Redesigning a nanobody against a CARDB domain-containing protein

The target, a CARDB domain-containing protein from a Planctomycetota bacterium: MAGTLPRTATVVLAAVLIASSGCGRRSDIDLTFDHGLRSSPTPPTSLVPLTLSFDIINDSLDDVDNVEWVINRDGVAFKSGIIGHIDDGDFDFGTVSFTETAGSHIYEFVIDPANRIRERSEDNNVSVITVVVPPGGTG

The starting nanobody: QVQLQESGGGLVQAGGSLRLSCAASGNTRLVRYVGWYRQAPGKEREFVAAIGKKGKTDYADSVKGRFTISRDNAKNTVYLQMNSLKPEDTAVYYCASGGRRYWGQGTQVTVSS

In silico complex, binder last:
Amino acid sequence: MAGTLPRTATVVLAAVLIASSGCGRRSDIDLTFDHGLRSSPTPPTSLVPLTLSFDIINDSLDDVDNVEWVINRDGVAFKSGIIGHIDDGDFDFGTVSFTETAGSHIYEFVIDPANRIRERSEDNNVSVITVVVPPGGTG
Amino acid sequence: QVQLQESGGGLVQAGGSLRLSCAASGNTRLVRYVGWYRQAPGKEREFVAAIGKKGKTDYADSVKGRFTISRDNAKNTVYLQMNSLKPEDTAVYYCASGGRRYWGQGTQVTVSS
């Protein structure tokens, strides 16, 4: 179920139907985060995998399914996934781990980037951090 | 449409305990996910702990194992039990709900060494 969305179905059909949003589907969905994007270890190293973690909160009166998320790295799509279900008034977590190179890296976490879920507010869906990885092996 | 009120703050010695309360009134069915946040002088407000409608909890790393969040839905109240307090826990503590649209006015916690 998670990670099995077809690329074309995800983009085309849902977006077109949502564009006619005056058809009486009213949902008080509000997807957000509290921590936003966090990284570990702190301080980071190039010798230990960097882990990014995040939260997605469904602060609404309705359950939500198939909440897509992405993490962009230095302005480029990097990681993505789907949270299958979040009960109303509840939350879930995600993590990704990878080895990062030395330097300054900007990570941007975006909830529901294709705007497929109608929300009460869309301006609480983005979290940005900068992680500075020191040069490795310079003892 | 929702009013949140914190209580239970005060002055306590390092190693001591306090229990904060966040009481909700008004349209309390909108009080679902509740978070505690704190702000020390000259610092940004930071996340402390949160509890979902069904009791799932989350904590900042700096408080894990020392703080416990809980809720009593019959009383529309969320609690933060703070044990093993340290001077760096000194801050004004706020509760918030409704996607952080509804905030309490804050309660001061001061931990002396």

The site combines acidic loop residues (target D34, D59, D87, D88) with hydrophobic strand residues (target I57, F91, F93). The binder meets it with all three CDR loops and framework residues Y37 and F47. Numbering is sequential along each chain, and all substitutions are in the binder. Every structure and binding outcome here is computed rather than measured.

1. Problem: In CDR2, K56 packs against target F91, hydrogen-bonds to its backbone and forms a salt bridge with target D92. Is the K56I variant predicted to bind more strongly than the starting design? Solution: No, it appears to bind more weakly, and its placement is uncertain. Isoleucine can form neither polar interaction, which may explain the loss.

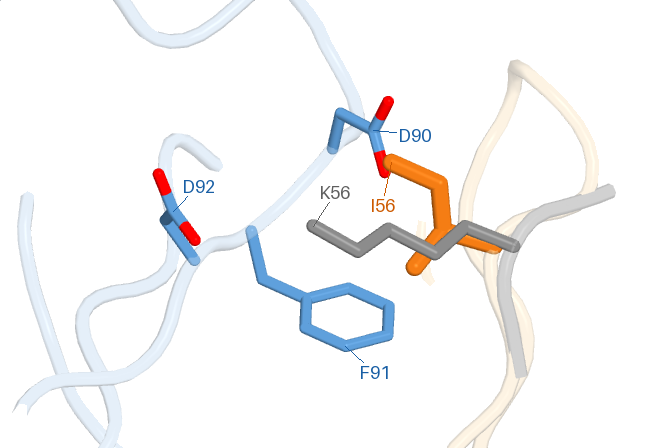
K56I (old side chain gray, new orange) is laid onto the earlier pose beside target D90, F91 and D92 (blue). Each close-up shows one of several predicted models, with close polar atoms joined by dashes; the text counts only contacts that most of the models share.

2. Problem: The backbone of G99, in CDR3, hydrogen-bonds to target D59. Could G99L give a tighter hold? Solution: No, the predicted hold stays similar. Leucine packs against target D34, I57 and D59, but the hydrogen bond and some packing elsewhere disappear, perhaps cancelling the gain. The starting design remains the current lead.

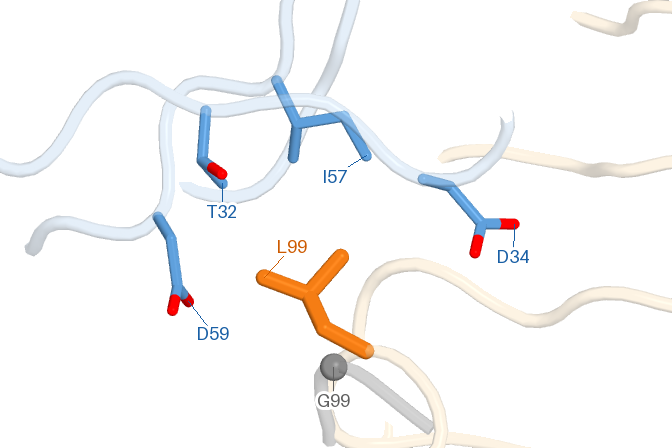
G99L is shown near target D34, I57 and D59, with the old binder laid onto the new pose.

3. Problem: Y33, in CDR1, hydrogen-bonds to target D34 and packs against it, I57 and F91. D58, in CDR2, hydrogen-bonds to target H35 and contacts F91 and F93. True or false: Y33R with D58Y strengthens binding. Solution: False; predicted binding gets weaker. R33 forms a salt bridge with target D34, but the pose shifts and the I57 packing and H35 bond vanish. Either substitution could be responsible.

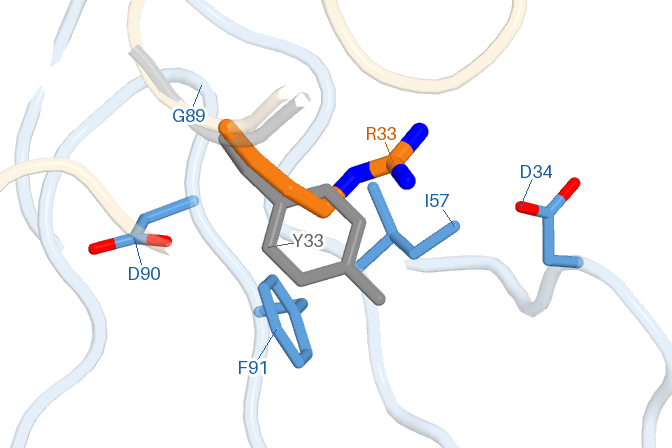
Y33R is shown near target D34, I57 and F91, with the old binder laid onto the new pose.

4. Problem: G52, in CDR2, only grazes target G89, D90 and F91. Is binding preserved in the G52A variant? Solution: Preserved and improved, according to the prediction. Alanine packs against target D90 and F91, probably filling a small gap, although binder K56 loses its salt bridge with target D92. This variant becomes the current lead.

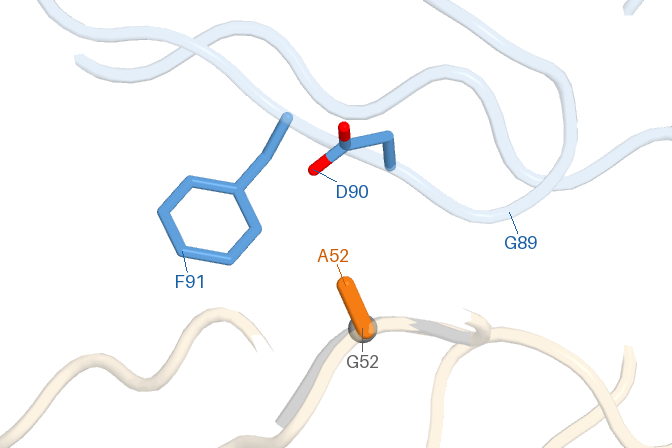
G52A is shown beside target G89, D90 and F91.

5. Problem: Binder K56 now pairs with target D90, while still packing against F91 and bonding to its backbone. Would K56R be a step backward? Solution: No, a predicted step forward, and it is carried on. Arginine keeps these contacts, and binder D61 gains a salt bridge with target R38. The broad guanidinium group may serve an acid and an aromatic ring together better than lysine does.

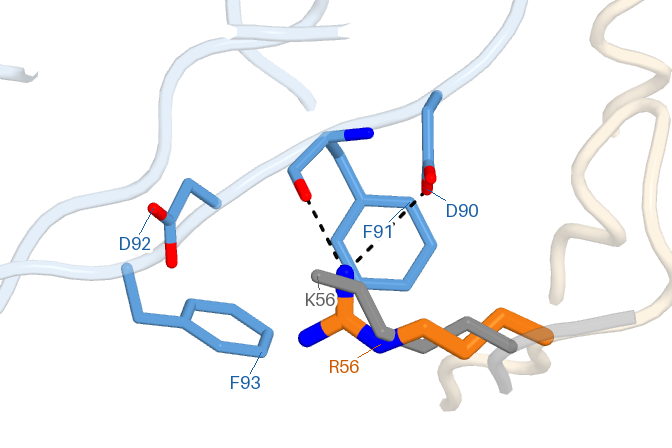
K56R is shown with target D90, F91, D92 and F93.

6. Problem: Binder A52 rests against target D90 and F91. What is the expected effect of A52T? Solution: It is expected to diminish binding. Threonine touches the same residues, but neighboring binder K53 stops packing against target G89. The gap probably has room for a methyl group but not a branched side chain.

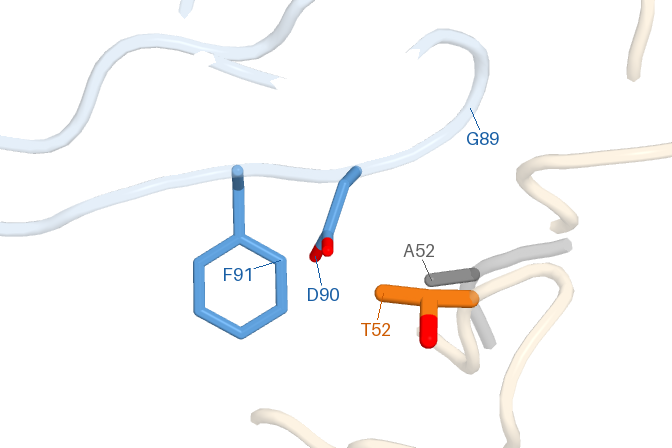
A52T is shown beside target G89, D90 and F91.

7. Problem: In CDR1, R29 only brushes target L61, while Y33 now lies against target D34, I57, D59, G89 and F91. Is the variant with R29N and Y33L predicted to bind more strongly? Solution: No, it appears to bind far more weakly, with no reliable placement. Losing the well-connected tyrosine is the likelier cause, though the substitutions are not separated.

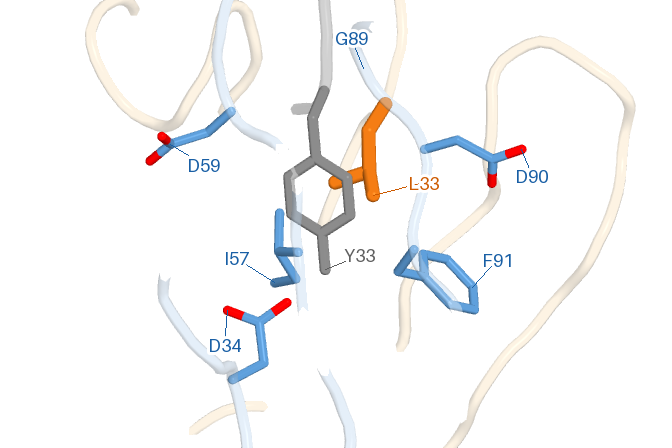
Y33L is shown with target D34, I57, D59 and F91.

8. Problem: K53, in CDR2, forms a salt bridge with target D88, and both packs against and shares a backbone hydrogen bond with G89. Could K53Y tighten the hold? Solution: No, the modelled hold is looser. Only the backbone bond survives, suggesting that this acidic loop prefers a positive charge to a ring.

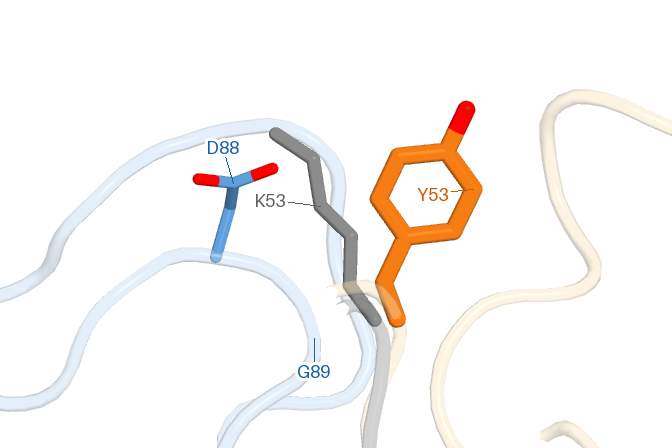
K53Y is shown next to target D88 and G89.

9. Problem: L30, in CDR1, packs against target L61, and binder Y33 hydrogen-bonds to target D34. True or false: L30F with Y33K strengthens binding. Solution: False; predicted binding gets much weaker. F30 keeps the L61 contact and K33 pairs with target D34, but the pose shifts and binder F47 and A52 lose packing. As in trial 3, a positive charge at 33 accompanies a displaced binder, though a second substitution again clouds the cause.

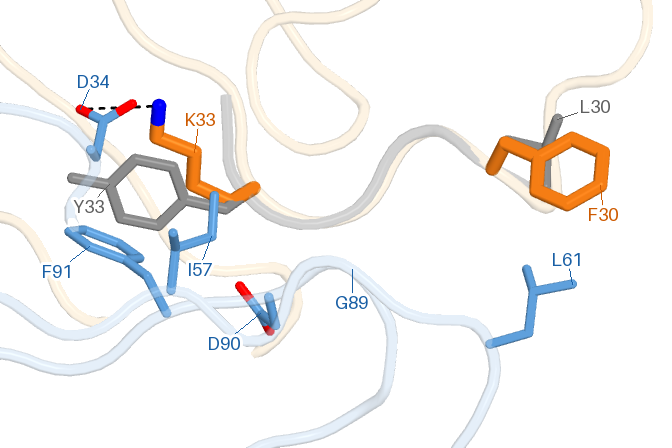
Y33K and L30F are shown near target D34, L61 and F91, with the old binder laid onto the new pose.

10. Problem: Binder Y33 spans target I57 and F91 while bonding to D34. Is binding preserved in the Y33W variant? Solution: No, it is predicted to be greatly reduced, and the model cannot settle on a pose. Aromatic character alone seems insufficient: tryptophan is bulkier and lacks the hydroxyl.

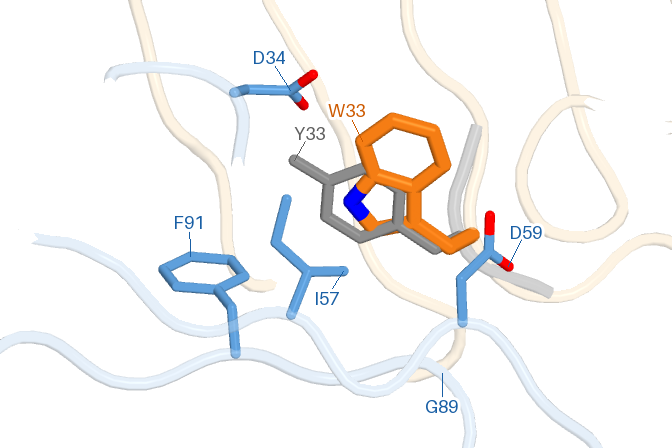
Y33W is laid onto the earlier pose among target D34, I57, D59 and F91.

11. Problem: Binder D58 hydrogen-bonds to target H35 and packs against it, F91 and F93, but lies near the like-charged target D55. Would D58N be a step backward? Solution: No, the prediction is more like standing still. Asparagine keeps the contacts without the repulsion, and the backbone of binder Y59 gains a bond to target H35. Charge apparently matters little here, and the current lead keeps D58.

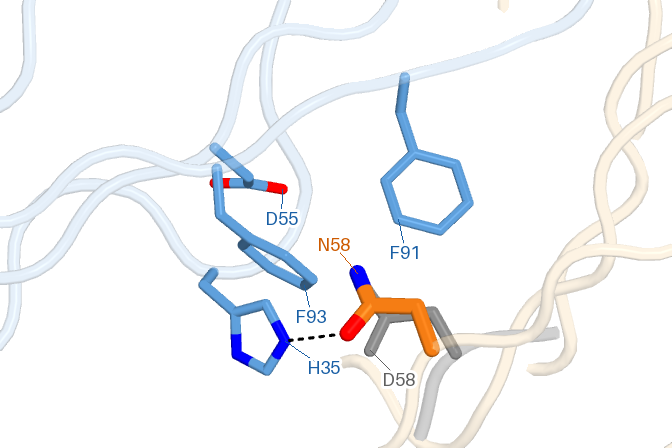
D58N is shown with target H35, D55, F91 and F93.

12. Problem: S97, in CDR3, makes only glancing contact with target D59. What is the expected effect of S97P? Solution: It is expected to diminish binding sharply. Proline has no consistent target contact, while binder Y33 loses its packing against target D59 and binder D61 its salt bridge with target R38. Proline may distort the base of the loop, although the contacts alone do not explain so large a drop.

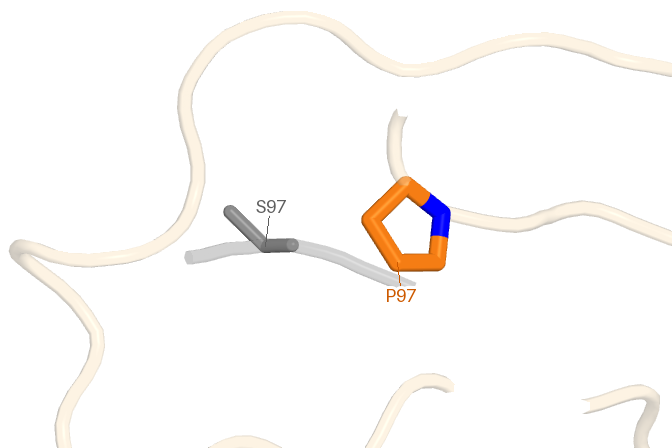
S97P is shown with no target residue close enough to draw.

13. Problem: R32, in CDR1, packs against target L61 and pairs with D88. The backbone of G98, in CDR3, bonds to target R120. Is the variant with R32L and G98Y predicted to bind more strongly? Solution: Yes, it appears to, and becomes the current lead. L32 gives up the salt bridge but packs against target S60 and L61. Y98 hydrogen-bonds to target D28 and packs against it and R120, while the backbones of binder Y98 and Y33 bond to target D59. The broader interface probably helps, but neither substitution can be credited alone.

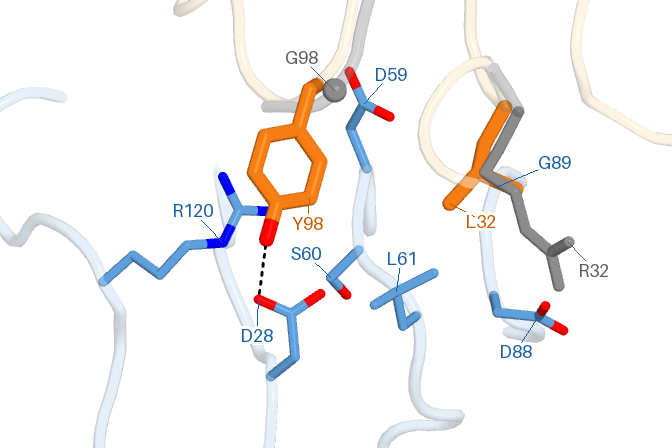
R32L and G98Y are shown with target D28, D59, S60, L61 and R120.

14. Problem: Binder Y33 hydrogen-bonds to target D34 and D59, and binder D58 to target H35. Could Y33F with D58N give a tighter hold? Solution: No, a far looser one is predicted. F33 still packs against target D34, I57 and F91, but these hydrogen bonds are gone, and binder Y98 loses its packing against target D28. Since D58N alone changed little in an earlier lead, the missing hydroxyl is the main suspect.

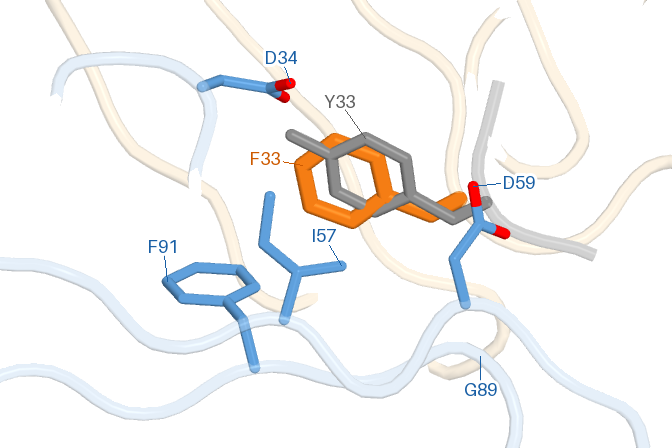
Y33F is shown among target D34, I57, D59 and F91.

15. Problem: Binder Y33 combines its bond to target D34 with packing that extends to D59 and G89. True or false: Y33K alone strengthens binding. Solution: False; computed binding gets far weaker. Lysine pairs with target D34 and touches I57 and F91, but loses D59 and G89, and CDR3 contacts fall away too. A salt bridge apparently cannot replace the fit of the tyrosine.

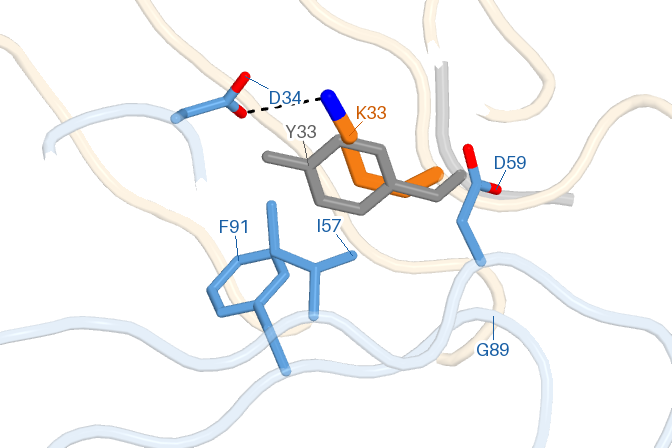
Y33K is shown among target D34, I57, D59 and F91.

16. Problem: Binder R29 skims target L61, while binder Y98 engages target D28, D59 and R120. Is binding preserved with R29Y and Y98L? Solution: No, the prediction is a steep reduction. Y29 remains peripheral, L98 keeps only the backbone bond to target D59, and binder Y33 and R100 lose bonds to target D59 and T32. Losing the tyrosine at 98 is the more plausible cause, though it is not tested alone.

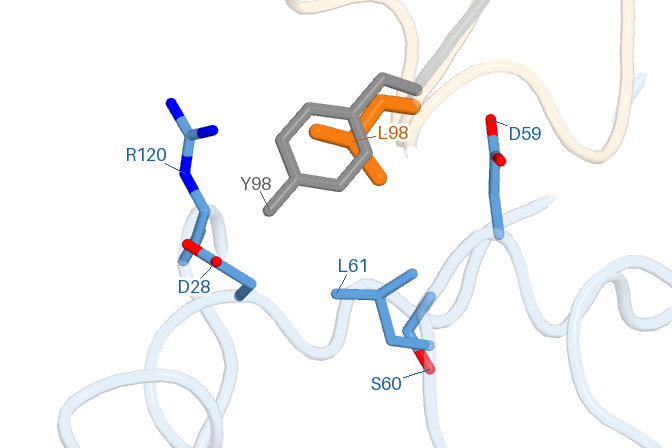
Y98L is shown with target D28, D59 and R120.

The best design comes from trial 13 and carries R32L, G52A, K56R and G98Y. It has a confidently modelled interface and is predicted to bind far better than the start.

Its sequence: QVQLQESGGGLVQAGGSLRLSCAASGNTRLVLYVGWYRQAPGKEREFVAAIAKKGRTDYADSVKGRFTISRDNAKNTVYLQMNSLKPEDTAVYYCASYGRRYWGQGTQVTVSS

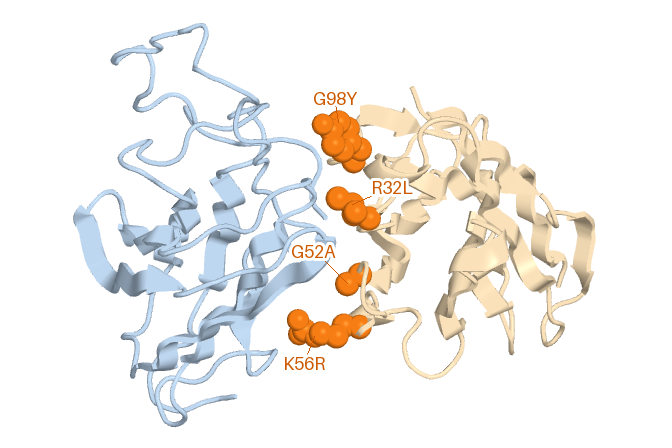
The final complex shows the target in pale blue, the binder in pale orange and the changed side chains as orange spheres.

The predictions favor tyrosine at binder position 33 above all, bonding to target D34 while covering I57 and F91. Binder Y37, F47 and R100 also surround target D34, though they are never varied. In CDR2, the predictions favor a small alanine at 52, lysine at 53 facing target D88, and arginine at 56 against target D90 and F91. Position 58 accepts aspartate or asparagine beside target H35. Leucine at 32 against target L61 and tyrosine at 98 against target D28 and R120 are favored as a pair.

They argue against replacing binder Y33, even with a positive charge, against uncharged substitutes at 53 or 56, and against threonine at 52 or proline at 97. Acidic as this site is, positive charge appears to help only where the side chain also fits.